Researcher: The target is bacterial large ribosomal subunit protein uL23: MNKFDVIIKPLVTEKSMAEMENNKYTFQVAKNATKPEIKSAVEEIFNVKVEKVTTMNVRGKKKRQGATFGFTPSWKKAIVKLKEGSNTIEFFDSIQ

The starting binder is a nanobody: EVQLVESGGGLVQPGGSLRLSCAASGFTFSKYHMSWVRQAPGKGLEWVAVISGAGKVTDYVDSVKGRFTISRDNAKKSLYLQMNSLRAEDTAVYYCARLLFPSPSGGGLNIDVRGQGTLVTVSS

Modelled complex:
Amino acid sequence: MNKFDVIIKPLVTEKSMAEMENNKYTFQVAKNATKPEIKSAVEEIFNVKVEKVTTMNVRGKKKRQGATFGFTPSWKKAIVKLKEGSNTIEFFDSIQ
Amino acid sequence: EVQLVESGGGLVQPGGSLRLSCAASGFTFSKYHMSWVRQAPGKGLEWVAVISGAGKVTDYVDSVKGRFTISRDNAKKSLYLQMNSLRAEDTAVYYCARLLFPSPSGGGLNIDVRGQGTLVTVSS
Repeated sequence: MNKFDVIIKPLVTEKSMAEMENNKYTFQVAKNATKPEIKSAVEEIFNVKVEKVTTMNVRGKKKRQGATFGFTPSWKKAIVKLKEGSNTIEFFDSIQ
Repeated sequence: EVQLVESGGGLVQPGGSLRLSCAASGFTFSKYHMSWVRQAPGKGLEWVAVISGAGKVTDYVDSVKGRFTISRDNAKKSLYLQMNSLRAEDTAVYYCARLLFPSPSGGGLNIDVRGQGTLVTVSS
């Protein structure tokens, strides 16, 4: 899997923005991505040093489909803690 | 002010090669992921290649894999696209693009700055 395919998009919520105070950055990642793959992709794409990766599966959202309901696909969330002294991830600097 | 200026386009026969260049100014070039995107006549914008800020990670759309090579020289603030084995379907205006987030599979590239473009025509 190409490293750009591992890291899909940043997640920016009140909770994830608060976690940035603790050097933690939150992403949607490929459903089949492993913690070592996520660490490698983040380090090489963003030129940072990763201390820890935490992953979790997130259930899809309930969505109205006419008279009935369906669900959006489930997805994988990753919280990436950077080592002290690491470079920052520029996208997150631009939103603060 | 942020500027991206493309060059190197032109007319070439099928099977030929061209090298596109992009001169960047007005920002810290090495901090930003960059991309080449193209627009064929009457068509939408298509990403072609992406490269990370440090140059360590690259990716390509399937139709150009093995034929095109993206590269950058951070000291010269320049982005390049080497295009080999050109085909008629590669005819397009090619744009140098600065990215906010470099995930082509995650719903497209987040382009925040794009140059004026350089025309590549592949024709007998």

Where do they meet?

Modeller: Numbering sequentially along each chain, the binder's CDR2 lies against target Phe4 and Ile45, while CDR1 reaches target Ile45, Phe46 and Glu90. In CDR3, binder Phe101 sits among target Ile7, Lys9, Pro10, Phe27, Phe46 and Phe91. All structures and binding outcomes here are computed estimates, with nothing measured.

Researcher: What happens with alanine in place of the binder's Ser105 and leucine in place of Gly106?

Modeller: Predicted binding is about the same, so the start remains our reference, the best design so far. Leu106 reaches target Lys9, perhaps offsetting hydrogen bonds lost to target Asp5 and the Ile7 backbone.

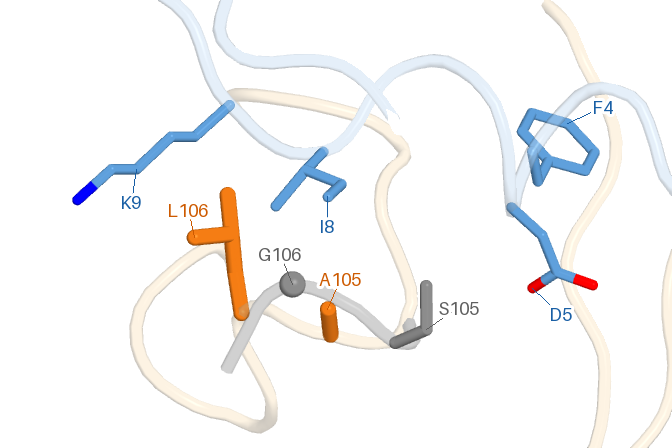
Ala105 and Leu106 near target Asp5, Ile8 and Lys9, with old side chains gray, new ones orange and target residues blue. These views use one predicted model apiece and draw its polar contacts as dashes; the discussion ignores those that don't recur across predictions.

Researcher: And glutamate in place of Phe101, with histidine in place of Ser105?

Modeller: This is predicted to bind far worse. No reliable pose emerges. Burying a charge in the ring's largely hydrophobic pocket is plausibly costly, though the serine that bonds to target Asp5 also goes.

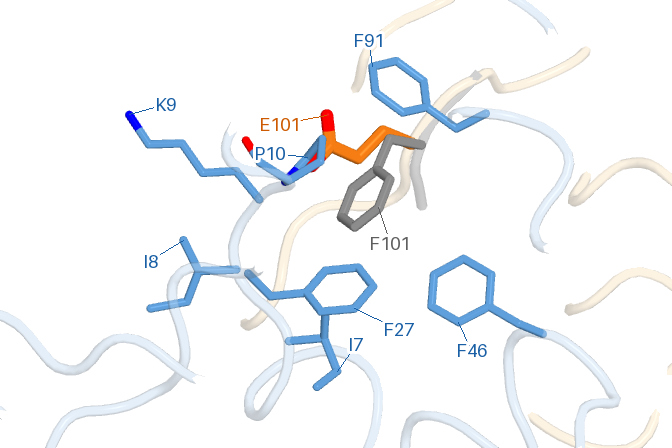
Glu101, laid onto the reference pose, among target Phe27, Phe46 and Phe91.

Researcher: Phenylalanine in place of Ser52, and valine in place of Phe101?

Modeller: Predicted binding diminishes sharply, and the binder's placement becomes uncertain. Valine may underfill the pocket, while Phe52 may crowd target Ile45, where serine fits.

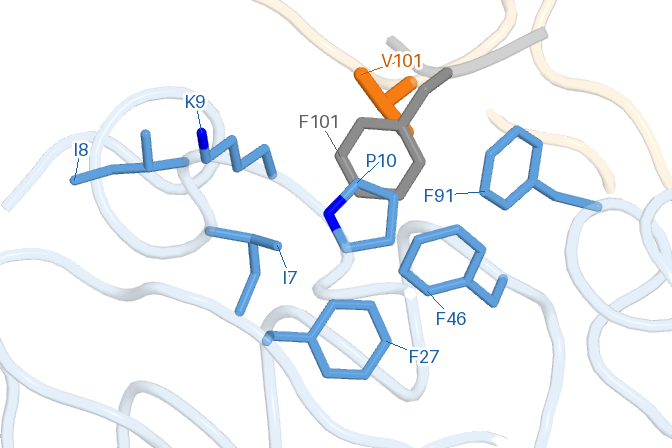
Val101 with target Pro10, Phe27, Phe46 and Phe91.

Researcher: What about threonine in place of Asp59 and proline in place of Phe101?

Modeller: The pair is predicted to bind far worse, with no dependable pose. Any relief from removing a negative charge near target Asp5 is probably outweighed by losing the aromatic ring and constraining CDR3.

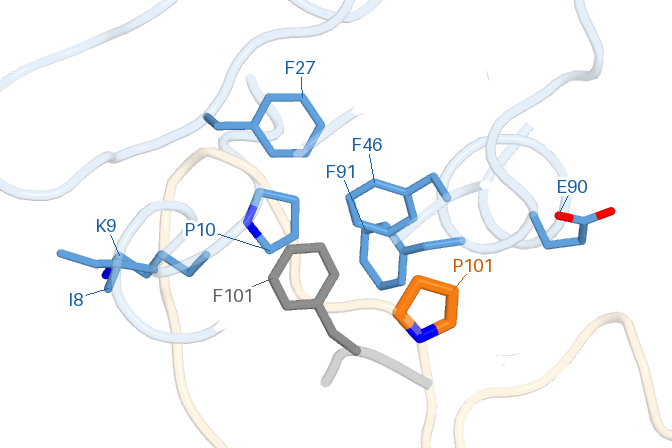
Pro101, overlaid on the reference pose, near target Phe27, Phe46 and Phe91.

Researcher: Phenylalanine in place of Pro102, with leucine in place of Pro104?

Modeller: This step is predicted to diminish binding greatly. Both prolines rest on target Phe4, and Pro102 also meets target Phe46. The new contacts are uncertain, but larger, more flexible residues may disturb the loop's shape.

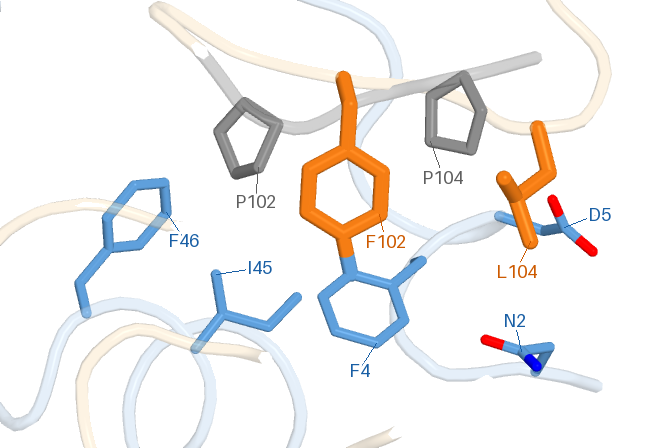
Phe102 and Leu104 near target Phe4 and Phe46.

Researcher: Leucine in place of Asp59, and valine in place of Ser103?

Modeller: It is predicted to bind far worse and finds no convincing pose. Valine lacks the hydroxyl suited to bonding with the target backbone at Ile7 and Ile8. Replacing Asp59, beside target Asn2 and Phe4, could also contribute.

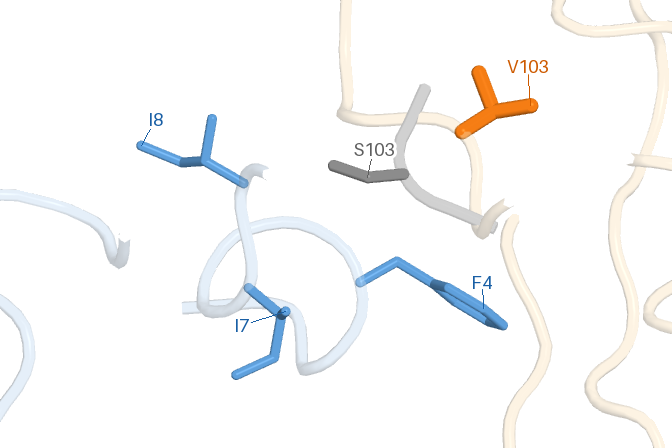
Val103 beside target Phe4, Ile7 and Ile8.

Researcher: How about valine in place of Leu100 and tyrosine in place of Pro102?

Modeller: That is predicted to bind worse. Val100 meets target Phe91 more fully, but position 102 loses target Phe46, Phe101 loses target Phe27, and Ser105 its bond to target Asp5. Despite other new contacts, CDR3 seems less well seated.

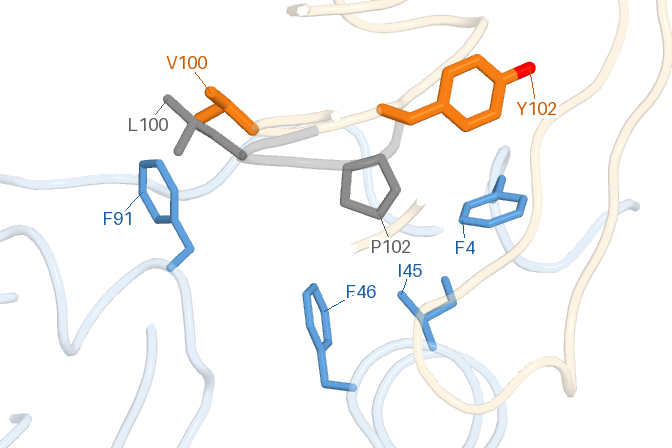
Tyr102 and Val100 with target Phe4, Phe46 and Phe91.

Researcher: Arginine in place of Lys31, and proline in place of Leu100?

Modeller: Together they are predicted to boost binding, and both enter the reference. In CDR1, Arg31 keeps lysine's contact with target Glu90 and adds a salt bridge, a plausible source of the gain. Pro100 only grazes target Phe91, like leucine, but could stiffen CDR3. Elsewhere, Ser52 gains target Phe4, and Ser105 loses its bond to target Asp5.

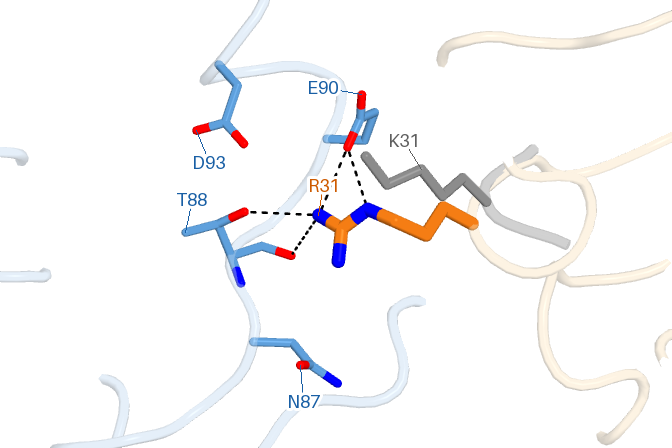
Arg31 near target Thr88, Glu90 and Asp93.

Researcher: Alanine in place of Val57, with aspartate in place of Gly107?

Modeller: Predicted binding is far worse, leaving the pose unresolved. Alanine probably cannot cover target Lys3, Phe4, Glu44 and Ile45 as valine does. Gly107 has no consistent contact, but its flexibility may matter.

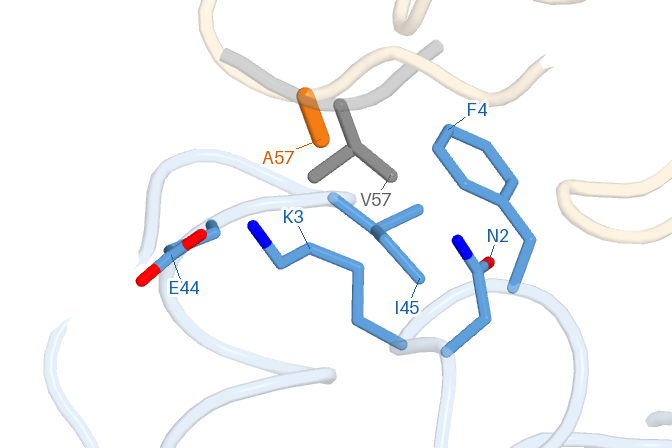
Ala57 with target Lys3, Phe4, Glu44 and Ile45.

Researcher: Threonine in place of Ser52, and tyrosine in place of Phe101?

Modeller: These mutations are predicted to diminish binding severely, and no trustworthy pose results. Tyrosine may bury an unpartnered hydroxyl in the pocket, or threonine's extra methyl may crowd target Phe4 and Ile45.

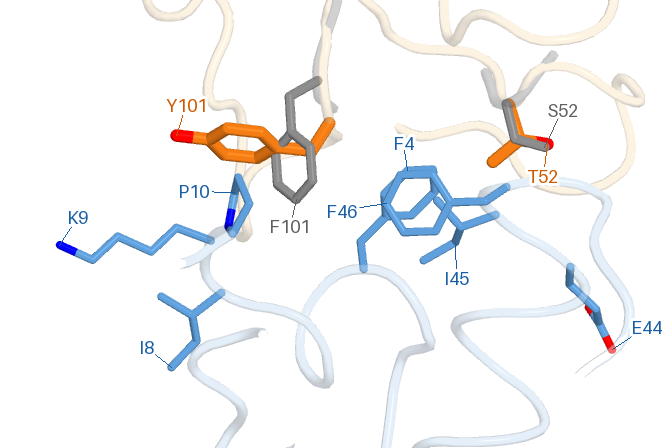
Tyr101 and Thr52 near target Phe4, Pro10, Ile45 and Phe46.

Researcher: What of leucine in place of both Tyr32 and Gly53?

Modeller: This is predicted to bind far better and becomes the reference. Leu32 lies against target Glu90, where tyrosine makes no lasting contact. Leu53 covers target Phe46 and Asn47, whereas glycine merely brushes target Ile45. Arg31 adds a salt bridge to target Asp93, and His33 a hydrogen bond to the target's Ile45 backbone, although Ser52 and Val57 lose some packing. Filling unused space probably helps, but neither leucine can be credited alone.

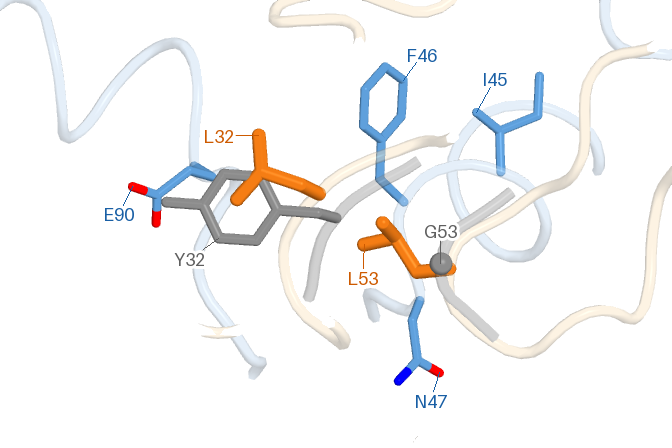
Leu53 and Leu32 with target Phe46, Asn47 and Glu90.

Researcher: Threonine in place of Arg31, and valine in place of Phe101?

Modeller: Predicted binding falls steeply, with no clear pose. Threonine cannot form arginine's salt bridges to target Glu90 and Asp93, and valine again probably leaves the pocket partly empty.

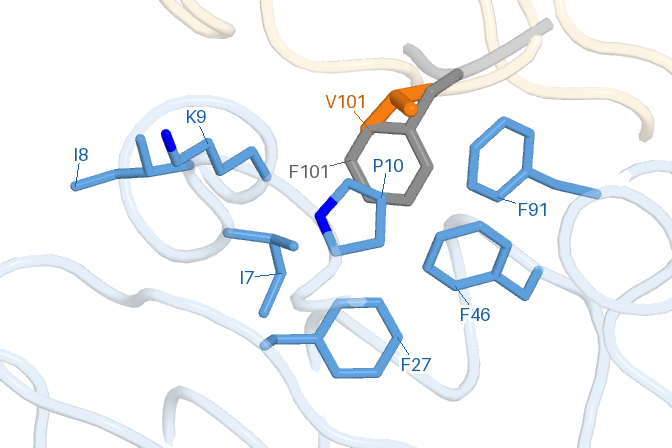
Val101 among target Ile7, Phe27, Phe46 and Phe91.

Researcher: Tyrosine in place of Leu32, with proline in place of Ser105?

Modeller: The design is predicted to bind worse. Tyr32 now hydrogen-bonds to target Glu90, but Pro105 gives up serine's bond to the target's Phe4 backbone and its contact with target Asp5. Pro104 also leaves target Phe4. The CDR3 losses may outweigh the new bond.

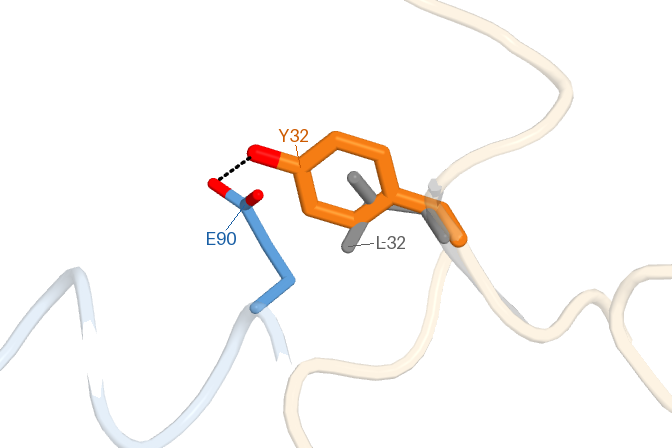
Tyr32 beside target Glu90.

Researcher: Leucine in place of Gly106, and aspartate in place of Asn110?

Modeller: This step is predicted to boost binding, and both mutations are kept. Glycine only skims target Ile8, while leucine lies across target Ile8 and Lys9. Position 110 has no regular contact before or after, so contacts cannot explain any effect there. Added hydrophobic packing may help, though Leu106 paired with Ala105 brings no gain in the starting design.

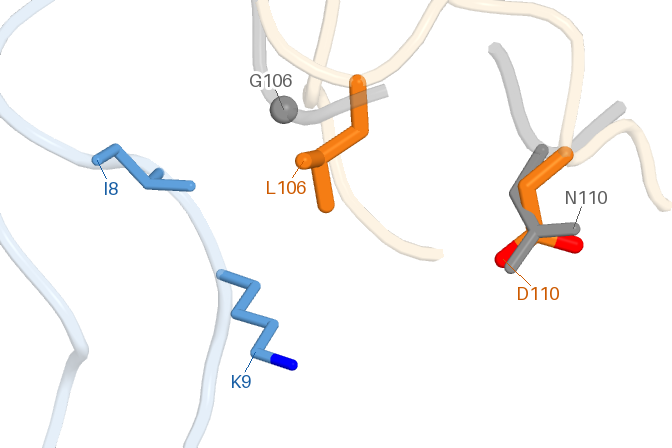
Leu106 and Asp110, shown with target Ile8 and Lys9.

Researcher: Leucine in place of both Thr58 and Phe101?

Modeller: That is predicted to bind far worse, without a credible pose. Thr58 bonds to target Asn2 through its backbone, which leucine could also do, so I suspect the lost aromatic ring.

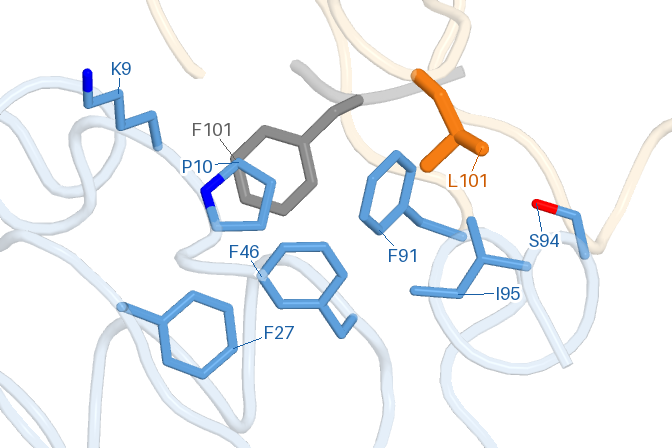
Leu101, laid onto the reference pose, near target Phe27, Phe46 and Phe91.

Researcher: Tyrosine in place of Val57, and threonine in place of Asp59?

Modeller: They are predicted to diminish binding greatly. Tyr57 keeps target Lys3 and Glu44 but loses Phe4, while Thr59 trades target Asn2 for Phe4. Ser52 loses target Ile45 and Leu53 loses target Asn47, suggesting that the bulky ring displaces CDR2.

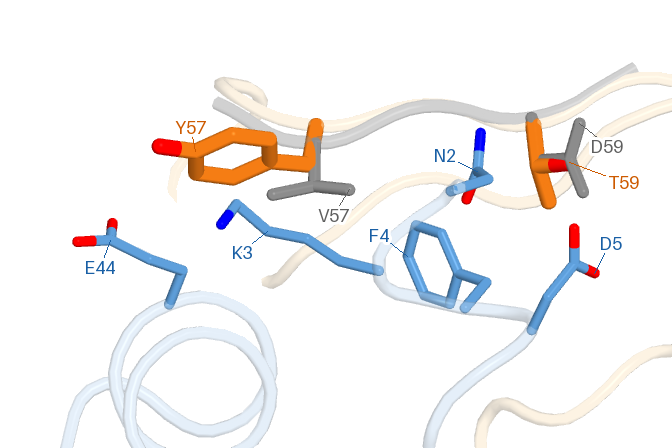
Tyr57 and Thr59 near target Asn2, Lys3, Phe4 and Glu44.

Researcher: Arginine in place of Ser52, with aspartate in place of Leu106?

Modeller: This is predicted to bind far worse, and its placement is unreliable. Arginine may be too large beside target Ile45. Aspartate suits target Ile8 poorly, even with the target's positive Lys9 nearby.

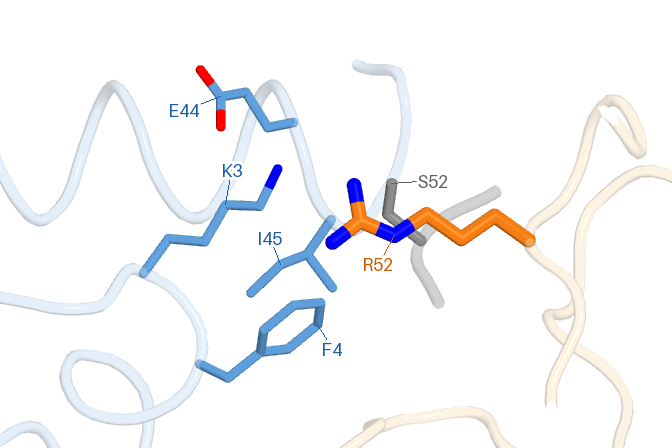
Arg52 with target Phe4, Glu44 and Ile45.

Researcher: Which design is best overall?

Modeller: The one carrying Arg31, Leu32, Leu53, Pro100, Leu106 and Asp110. It has a confidently modelled interface and is predicted to bind far better than the start: EVQLVESGGGLVQPGGSLRLSCAASGFTFSRLHMSWVRQAPGKGLEWVAVISLAGKVTDYVDSVKGRFTISRDNAKKSLYLQMNSLRAEDTAVYYCARLPFPSPSLGGLDIDVRGQGTLVTVSS

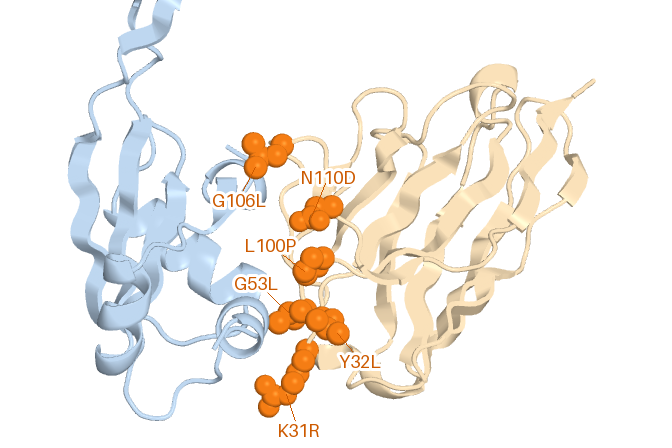
The final complex, target pale blue and binder pale orange, with side chains that differ from the start as orange spheres.

Researcher: What does this target want from a binder?

Modeller: The mutations come in pairs, so individual roles are inferred. The predictions favor phenylalanine at binder position 101, against target Phe27, Phe46 and Phe91; every step replacing it fares far worse. Around it, they favor prolines at 102 and 104 over target Phe4, and Ser103 bonding to the target backbone.

At the edges, they favor leucines at 32, 53 and 106 for added packing. Arginine at 31 appears to suit the acidic target Glu90 and Asp93, although its salt bridges are not evident in the final model. They favor keeping Ser52 small and Val57 compact, and avoiding extra bulk at either, charges against hydrophobic patches, and changes that unseat CDR3.